Mutating a minibinder against an acyl carrier protein

The starting design was a helical minibinder of 93 residues, set against an acyl carrier protein from Myxococcota. All structures and binding effects here were computed rather than measured, and they may be mistaken.

Target sequence: MSDAPNRDRVVAMVAKILKLEAEKINGSDRLREDLGMDSLASLELLSCISDELDVDIELDEAMELVTIDDACAFVDRVSSEQRGA

Starting binder sequence: QKRVLSEAFRELADEFIKALKDDSDPEAEYIKNLLRRAKTFGKVPTEDLIALLEKLVYFLLKLRKSLDDEKYRRLFRILVRFLKAVRRALREQ

Co-folded model of the target and the binder:
């Protein structure tokens, strides 16, 4: 449980937004090219992250995310930095 | 619901028009005029609203350097609230 703090949440958010089965989402899947996220779905994902994890999101940093693994690493980093601040 | 969506859009429009007030770029002028006209939101087709949201995301990124953190977070939250209202209204059809 605590050794994968945000991955299950991120995958669940993406699955919910895109109407996909969470079990079929892989870390190497590309958000846009493989899963079909458009700009609005991306904004919705960022809003879910911000609300559920109580963190502030910088859009320019978020625009660099390519894969599910990238999104998970981003969330882990942002959560750690804002907790430590 | 139409009332919730109209309130969210009105707030979004007011804040973005204010943020772009002194921007004379033709794209900024176009968006400000579009926002002013679209405040009667209940008659705007869904695909036009989606395109508008995408342009507003672009302008928020463009404006980031000129905004302090508090204003940025406010505009971001307003944009997200409007997106949620649009999606809710579309589901309720």
């Amino acid at each position: 449980m605590s050794d994968a703090p945000n991955r299950d949440r991120v995958v669940a958010m993406v699955a919910k937004i895109l109407k996909l089965e969470a079990e079929k989402i892989n870390g190497s899947d590309r958000l846009r090219e493989d899963l079909g996220m458009d700009s609005l779905a991306s904004l919705e994902l960022l809003s879910c992250i911000s609300d559920e994890l109580d963190v502030d999101i910088e859009l320019d940093e978020a625009m660099e995310l390519v894969t599910i693994d990238d999104a998970c690493a981003f969330v882990d980093r942002v959560s750690s930095e804002q907790r430590g601040a | 619901q139409k009332r919730v969506l109209s309130e969210a859009f009105r707030e979004l429009a007011d804040e973005f028009i204010k943020a772009l007030k002194d921007d004379s770029d033709p794209e900024a002028e176009y968006i400000k005029n579009l926002l002013r006209r679209a405040k009667t939101f209940g008659k705007v087709p869904t695909e036009d609203l989606i395109a508008l949201l995408e342009k507003l995301v672009y302008f928020l990124l463009k404006l980031r350097k000129s905004l302090d953190d508090e204003k940025y977070r406010r505009l971001f939250r307003i944009l997200v609230r409007f997106l949620k209202a649009v999606r809710r209204a579309l589901r309720e059809q």

The binder met the target with its helices 3 and 4. From helix 3, I50, L53 and E54 covered target L40, while L60 and L61 lay against target L59. From helix 4, F76, L79 and L83 gathered around target L43. Salt bridges bordered this hydrophobic patch, joining binder R64 to target E58, R73 and R77 to target D56, K84 to target D51, and R87 to target E44.

Every mutation was made in the binder. Each variant was built on, and compared with, the best design so far, called the template.

Variant 1. With E54->Q, F76->W and K84->E, predicted affinity fell far below the template's. No reliable complex emerged. E54 had rested on target S39 and L40, F76 on target L43, I57 and L59, and K84 had paired with target D51. A glutamate facing that aspartate would be expected to repel it, and tryptophan may have crowded the patch, but the effects could not be separated.

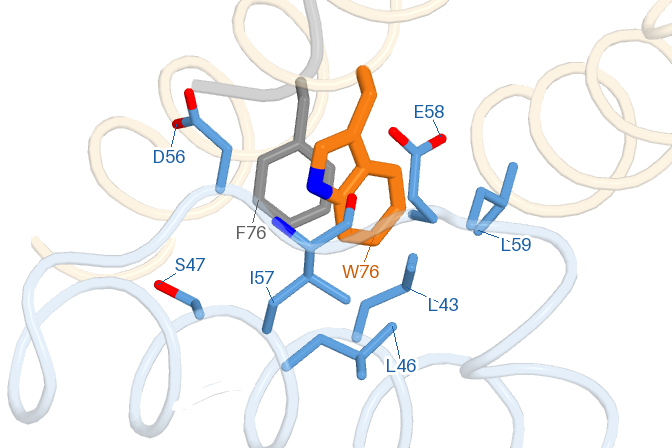
F76->W near target L43, I57 and L59, with the old side chain gray, the new one orange and target residues blue. In every panel, a dashed line is a polar contact in that particular model; some don't hold up in repeat predictions, and the text doesn't count them.

Variant 2. L79->I and V80->L: modelled binding deteriorated sharply against the template. In helix 4, L79 had touched target L43 and V80 target S47, and the variant could not be placed with confidence. Both mutations kept hydrophobic character while altering branching or length, so shape may have been the difficulty in this arrangement.

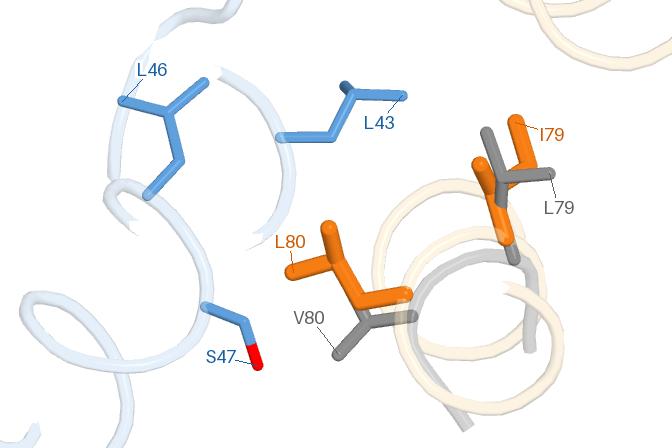
L79->I and V80->L beside target L43, L46 and S47.

Variant 3. For Y72->F with F76->W, binding was expected to be weaker than the template's. The pose became uncertain. Y72 had hydrogen-bonded to the backbone of target I57 and L59, which phenylalanine cannot do without a hydroxyl. Tryptophan again added bulk one helical turn away, and either change could have been responsible.

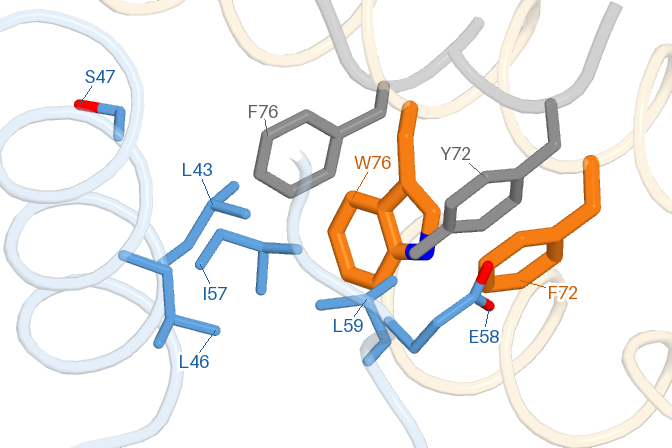
Y72->F and F76->W, laid onto the template's pose, near target L43, I57, E58 and L59.

Variant 4. V57->A, L60->F and L61->V gave a large predicted gain in affinity. The binder shifted on the target. V57 had only grazed target L43 and M63, whereas A57 settled against target S39 and L40. L60 and L61 had both packed on target L59, but F60 had no stable contact and V61 just brushed target S39. Binder R73 now reached target L59 and D60, and F76 met target E58, while the I50 contact with target L40 and the R64 bridge to target E58 disappeared. Smaller side chains at 57 and 61 may have let helix 3 reseat. All three mutations passed into the new template.

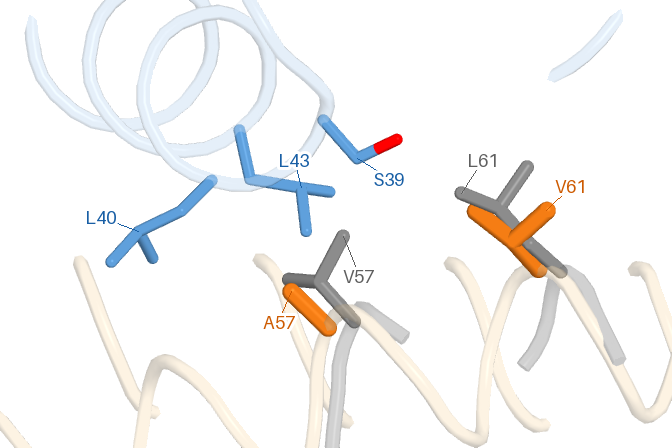
V57->A and L61->V near target S39, L40 and L43, with the old binder laid onto the new pose.

Variant 5. After V61->L and R81->Y, computed affinity dropped steeply from the template's. No dependable pose was found. Tyrosine removed the charge with which R81, in helix 4, had bridged to target D56. Restoring leucine at 61, near target S39, might also have suited the shifted helix poorly.

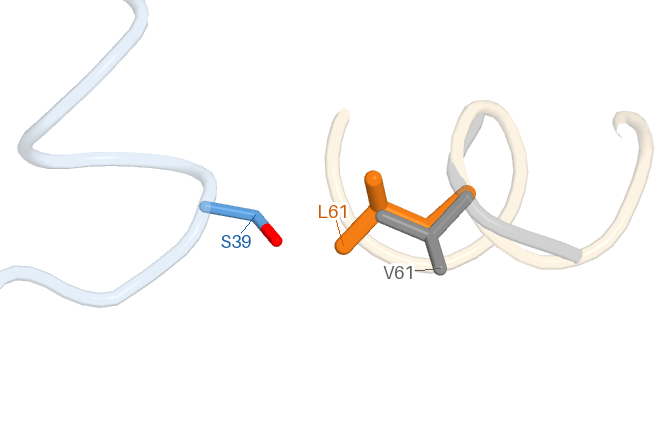
V61->L beside target S39, laid onto the template's pose.

Variant 6. K84->H and R91->N: predicted binding was much poorer than the template's. The complex was left unresolved. K84 had hydrogen-bonded to target S50, leaned on target D51 and paired with target D54, while R91 had bridged to target D51. Both replacements were shorter and largely uncharged, probably a poor match for these acidic residues.

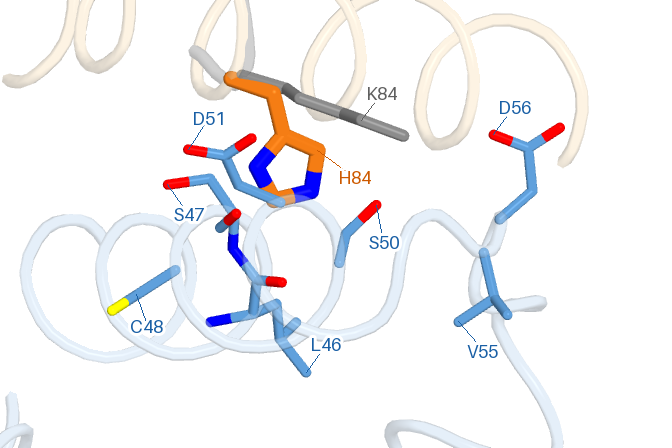
K84->H near target S50 and D51, laid onto the template's pose.

Variant 7. The E29->R, K43->V and R77->N variant was expected to bind far more weakly than the template. Binder positions 29, in helix 2, and 43, in a loop, made no lasting target contact before or after. N77 lost the bridge that R77 had made to target E58, making it the likeliest cause. The pose moved too, and R64 replaced R73 as the partner of target D60.

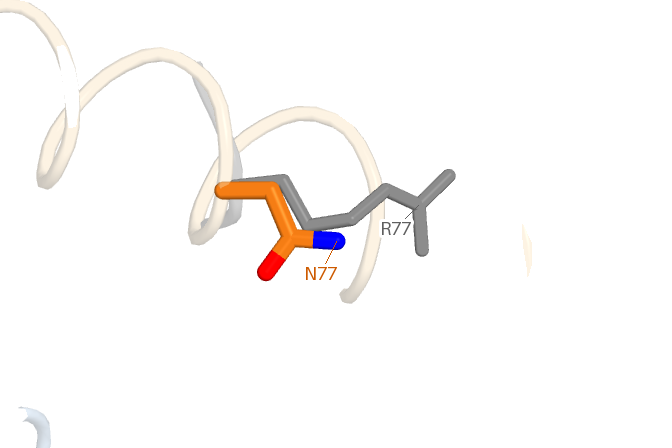
R77->N with the old binder laid onto the new pose, and no target residue close enough to draw.

Variant 8. R73->F, R81->K and R91->I brought a large predicted loss of affinity. The binder had no convincing placement. The three arginines of helix 4 had paired with target D60, D56 and D51 respectively. Phenylalanine might have kept R73's packing on target L59, but only the lysine retained a charge, so the loss of salt bridges was a plausible cause.

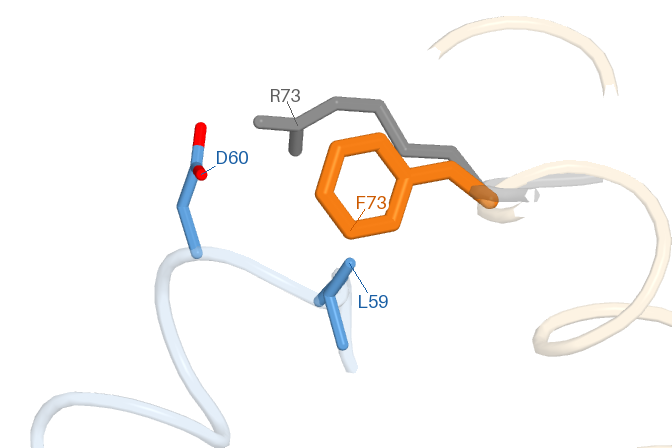
R73->F near target L59 and D60, laid onto the template's pose.

Variant 9. Following R64->T and R77->Q, modelled affinity decreased greatly relative to the template. R64 had made only a glancing contact with target M63, and threonine made no consistent one. Q77 still reached target E58, but through a hydrogen bond instead of a salt bridge. This suggested that a neutral partner was not enough for that glutamate, although the threonine may have contributed.

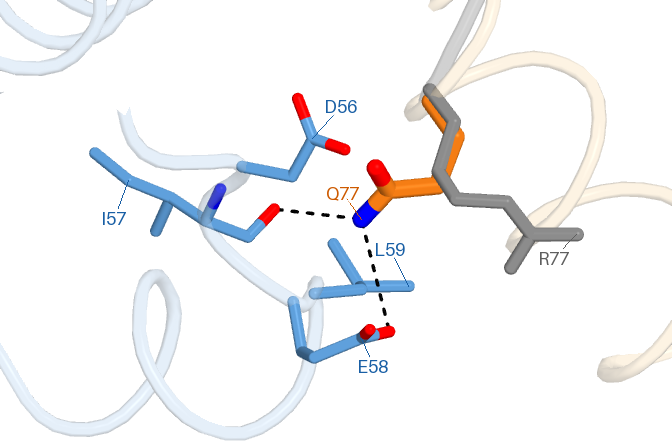
R77->Q beside target E58 and its neighbours D56, I57 and L59.

Variant 10. L79->I and V80->L: predicted binding improved over the template. I79 kept the contact with target L43. Where V80 had touched just target S47, the longer L80 also reached target L43 and L46. Binder F60 now packed on target L43 and L83 on target S47, while R87 left that serine. The same pair had fared very badly in variant 2, so the shift in variant 4 had probably created a space it could fill. Both mutations were carried forward in the template.

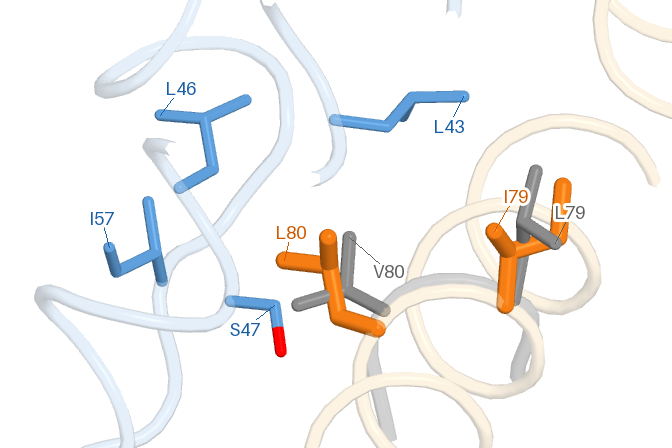
L79->I and V80->L among target L43, L46, S47 and I57.

Variant 11. With E54->Q, R64->K and L80->A, binding was expected to fall short of the template's. Q54 stayed on target L40, and K64 exchanged arginine's packing on target M63 for a bridge to target D60. A80 kept target S47, adding a backbone hydrogen bond, but no longer reached target L43 or L46. Binder F76 also lost target E58 and A62, and R77 lost its bridge. New polar contacts, including K84 with target D51, apparently did not make up for these losses.

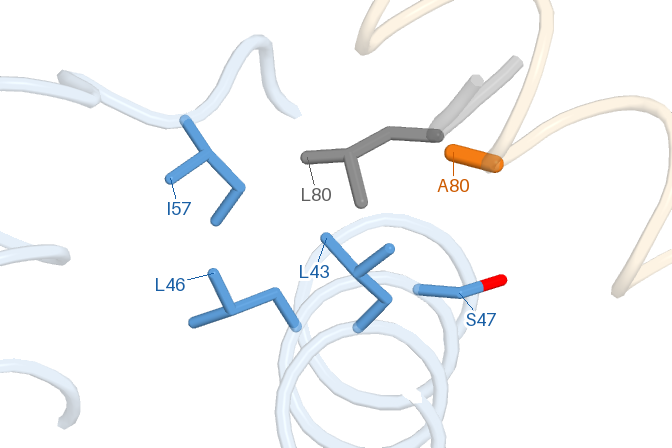
L80->A among target L43, L46, S47 and I57.

Variant 12. R64->W and D68->R led to a steep predicted loss against the template. No trustworthy complex was obtained. R64 had lain against target M63, while D68 sat in the loop between helices 3 and 4 without regularly touching the target. Added bulk or a disturbed loop could have mattered, but the contacts did not settle it.

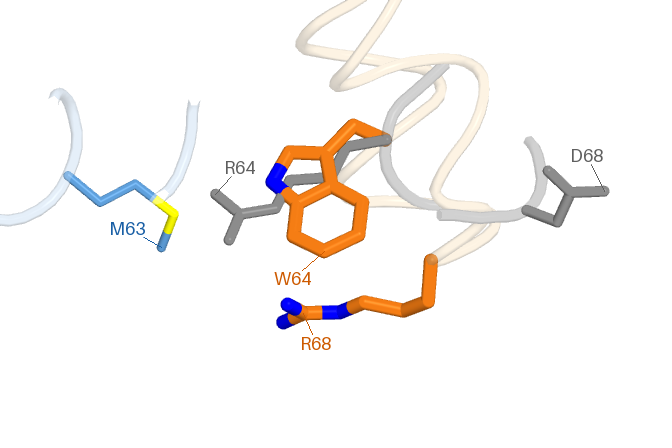
R64->W and D68->R near target M63, laid onto the template's pose.

Variant 13. Computed affinity after Y72->D and L80->F was far lower than the template's. The pose could not be established. Aspartate put a negative charge where Y72 had packed on target L59, close to the target's acidic stretch. The rigid phenylalanine ring may also have overfilled the space that L80 occupied against target L43, L46 and S47.

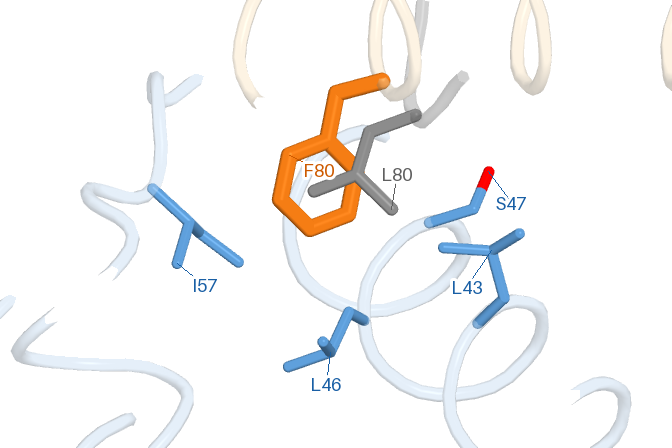
L80->F among target L43, L46, S47 and I57.

Variant 14. R10->E, I50->L and R64->W: modelled binding held about steady against the template. Position 10, in helix 1, stayed out of the interface. L50 lightly touched target L40, where I50 had lost its hold, and W64 traded packing on target M63 for a faint contact with target L59. Tryptophan was therefore tolerable in this company, which cast suspicion on D68->R in variant 12. The template was kept.

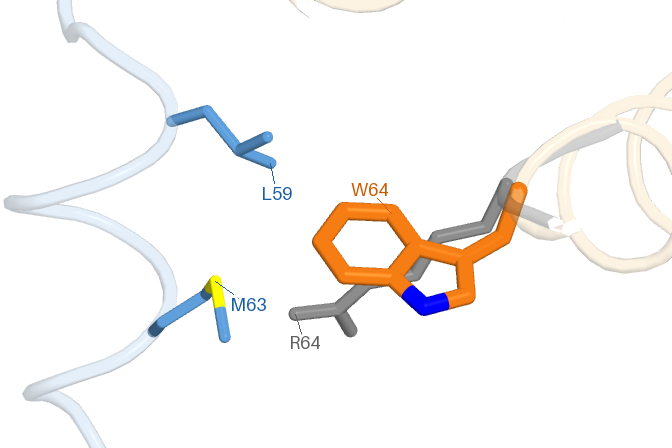
R64->W near target L59 and M63.

Variant 15. For L53->V, R64->F and R87->E, the prediction was much weaker binding than the template's. No clear pose remained. Valine shortened the side chain covering target L40, and phenylalanine replaced the arginine on target M63. R87 had packed on target C48 and bridged to target D51, so reversing its charge probably introduced repulsion, though that effect was not isolated.

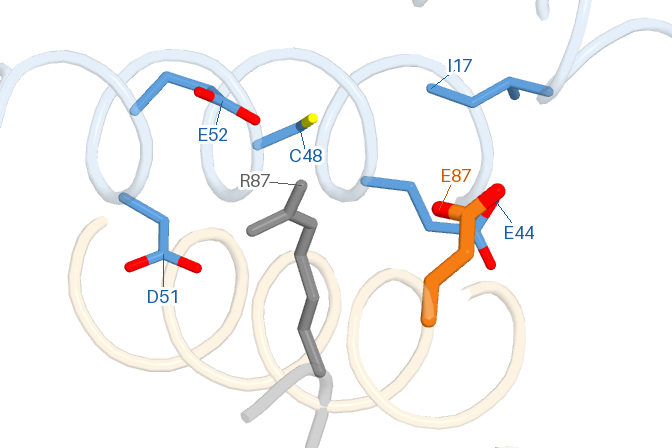
R87->E near target E44, C48, D51 and E52, laid onto the template's pose.

Variant 16. E54->S and Y72->A produced a large loss in predicted affinity. E54 had packed on target L40 and Y72 on target L59, and their small replacements scarcely reached those leucines. Helix 3 also lost the contacts of L53, A57 and F60 with target L40, S39 and L43 respectively. Binder K84 and R88 gained bridges to target D54, but these seemingly could not replace the hydrophobic packing.

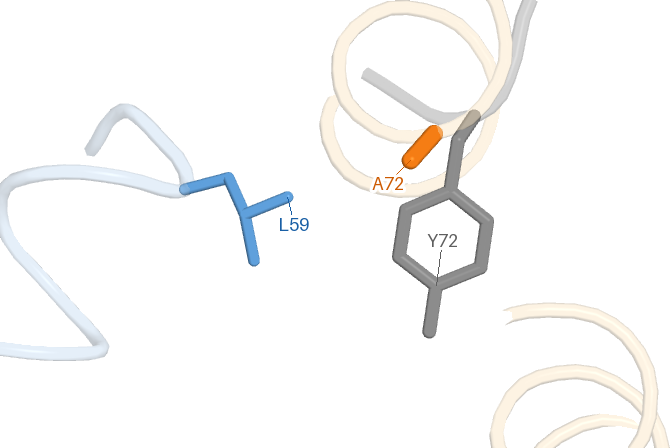
Y72->A beside target L59.

Variant 17. With F76->L and K84->H, expected affinity declined heavily from the template's. The binding arrangement was uncertain. F76 had been central, touching target L43, L46, E58, L59 and A62, a span that leucine was unlikely to cover. As in variant 6, histidine also displaced the lysine that hydrogen-bonded to target S50, so either mutation could have done the damage.

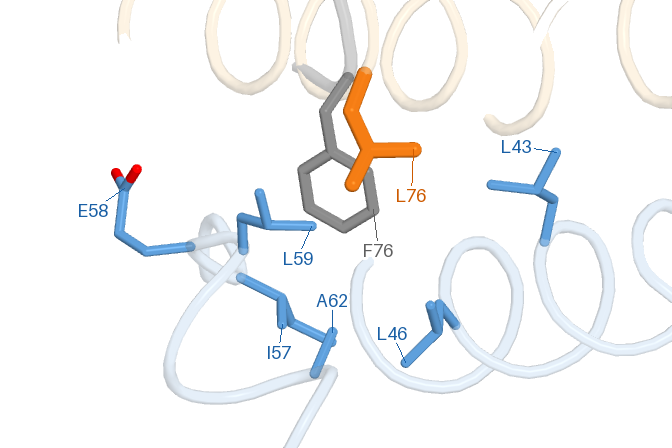
F76->L among target L43, L46, E58, L59 and A62, laid onto the template's pose.

Variant 18. L53->I, F60->T and R77->D: computed binding worsened greatly against the template. No credible pose resulted. Isoleucine changed the branching against target L40, and the small, polar threonine removed the ring that had lain on target L43. Aspartate at 77 would have faced target E58 with a like charge, consistent with the earlier setbacks when this arginine was replaced.

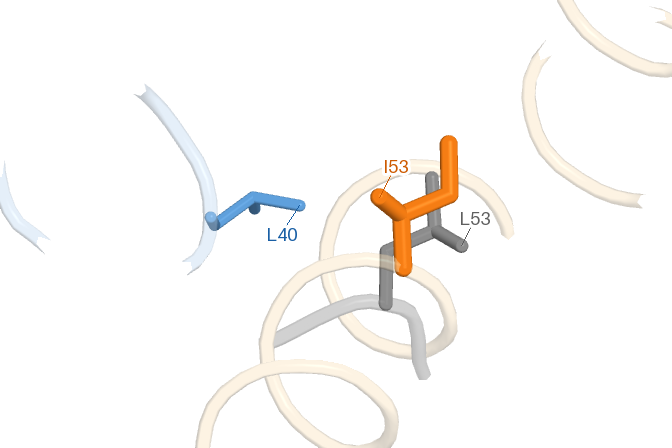
L53->I beside target L40, laid onto the template's pose.

Variant 19. The F60->Y, V61->L and R64->K variant was expected to bind less well than the template. Y60 gave up the packing on target L43 and only skimmed target L59, perhaps because its hydroxyl suited the hydrophobic patch poorly. L61, like valine, merely brushed target S39. K64 lost target M63, and binder A57 lost target S39, suggesting that helix 3 sat less snugly.

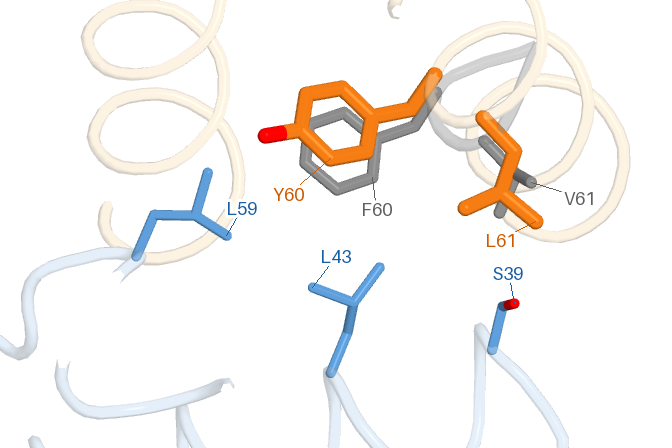
F60->Y and V61->L near target S39, L43 and L59.

The best design overall was variant 10, which carried V57->A, L60->F, L61->V, L79->I and V80->L. It was predicted to bind far better than the starting design, with a confidently modelled interface.

Final binder sequence: QKRVLSEAFRELADEFIKALKDDSDPEAEYIKNLLRRAKTFGKVPTEDLIALLEKLAYFFVKLRKSLDDEKYRRLFRIILRFLKAVRRALREQ

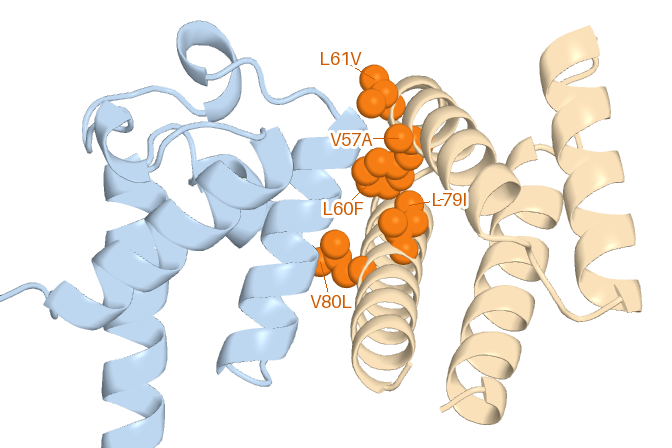
The final complex, with the target pale blue, the binder pale orange and side chains that differ from the start as orange spheres.

The predictions favored a closely fitted hydrophobic centre around target L43, built from binder F60, F76, I79, L80 and L83. Phenylalanine at 76 and leucine at 80 gave broad coverage, and variants with larger or smaller residues there fared worse, always alongside other mutations. On one flank, binder L53, E54 and a small A57 covered target L40. On the other, Y72 and the long side chain of R73 covered target L59.

Around this centre, the predictions favored long, positively charged side chains facing the target's acidic residues: R73 for target D60, R77 for target E58, K84 near target S50 and D51, and R87, R88 and R91 for target D51. Binder position 64 seemed able to accept a different side chain in some settings.

The models argued against neutralizing or reversing those charges, particularly at binder position 77, against trimming the side chains that covered target L40 and L59, and against polar residues at binder position 60. They also favored judging side-chain size in the current pose, since the same mutations at 79 and 80 lowered predicted affinity before the binder shifted and raised it afterwards.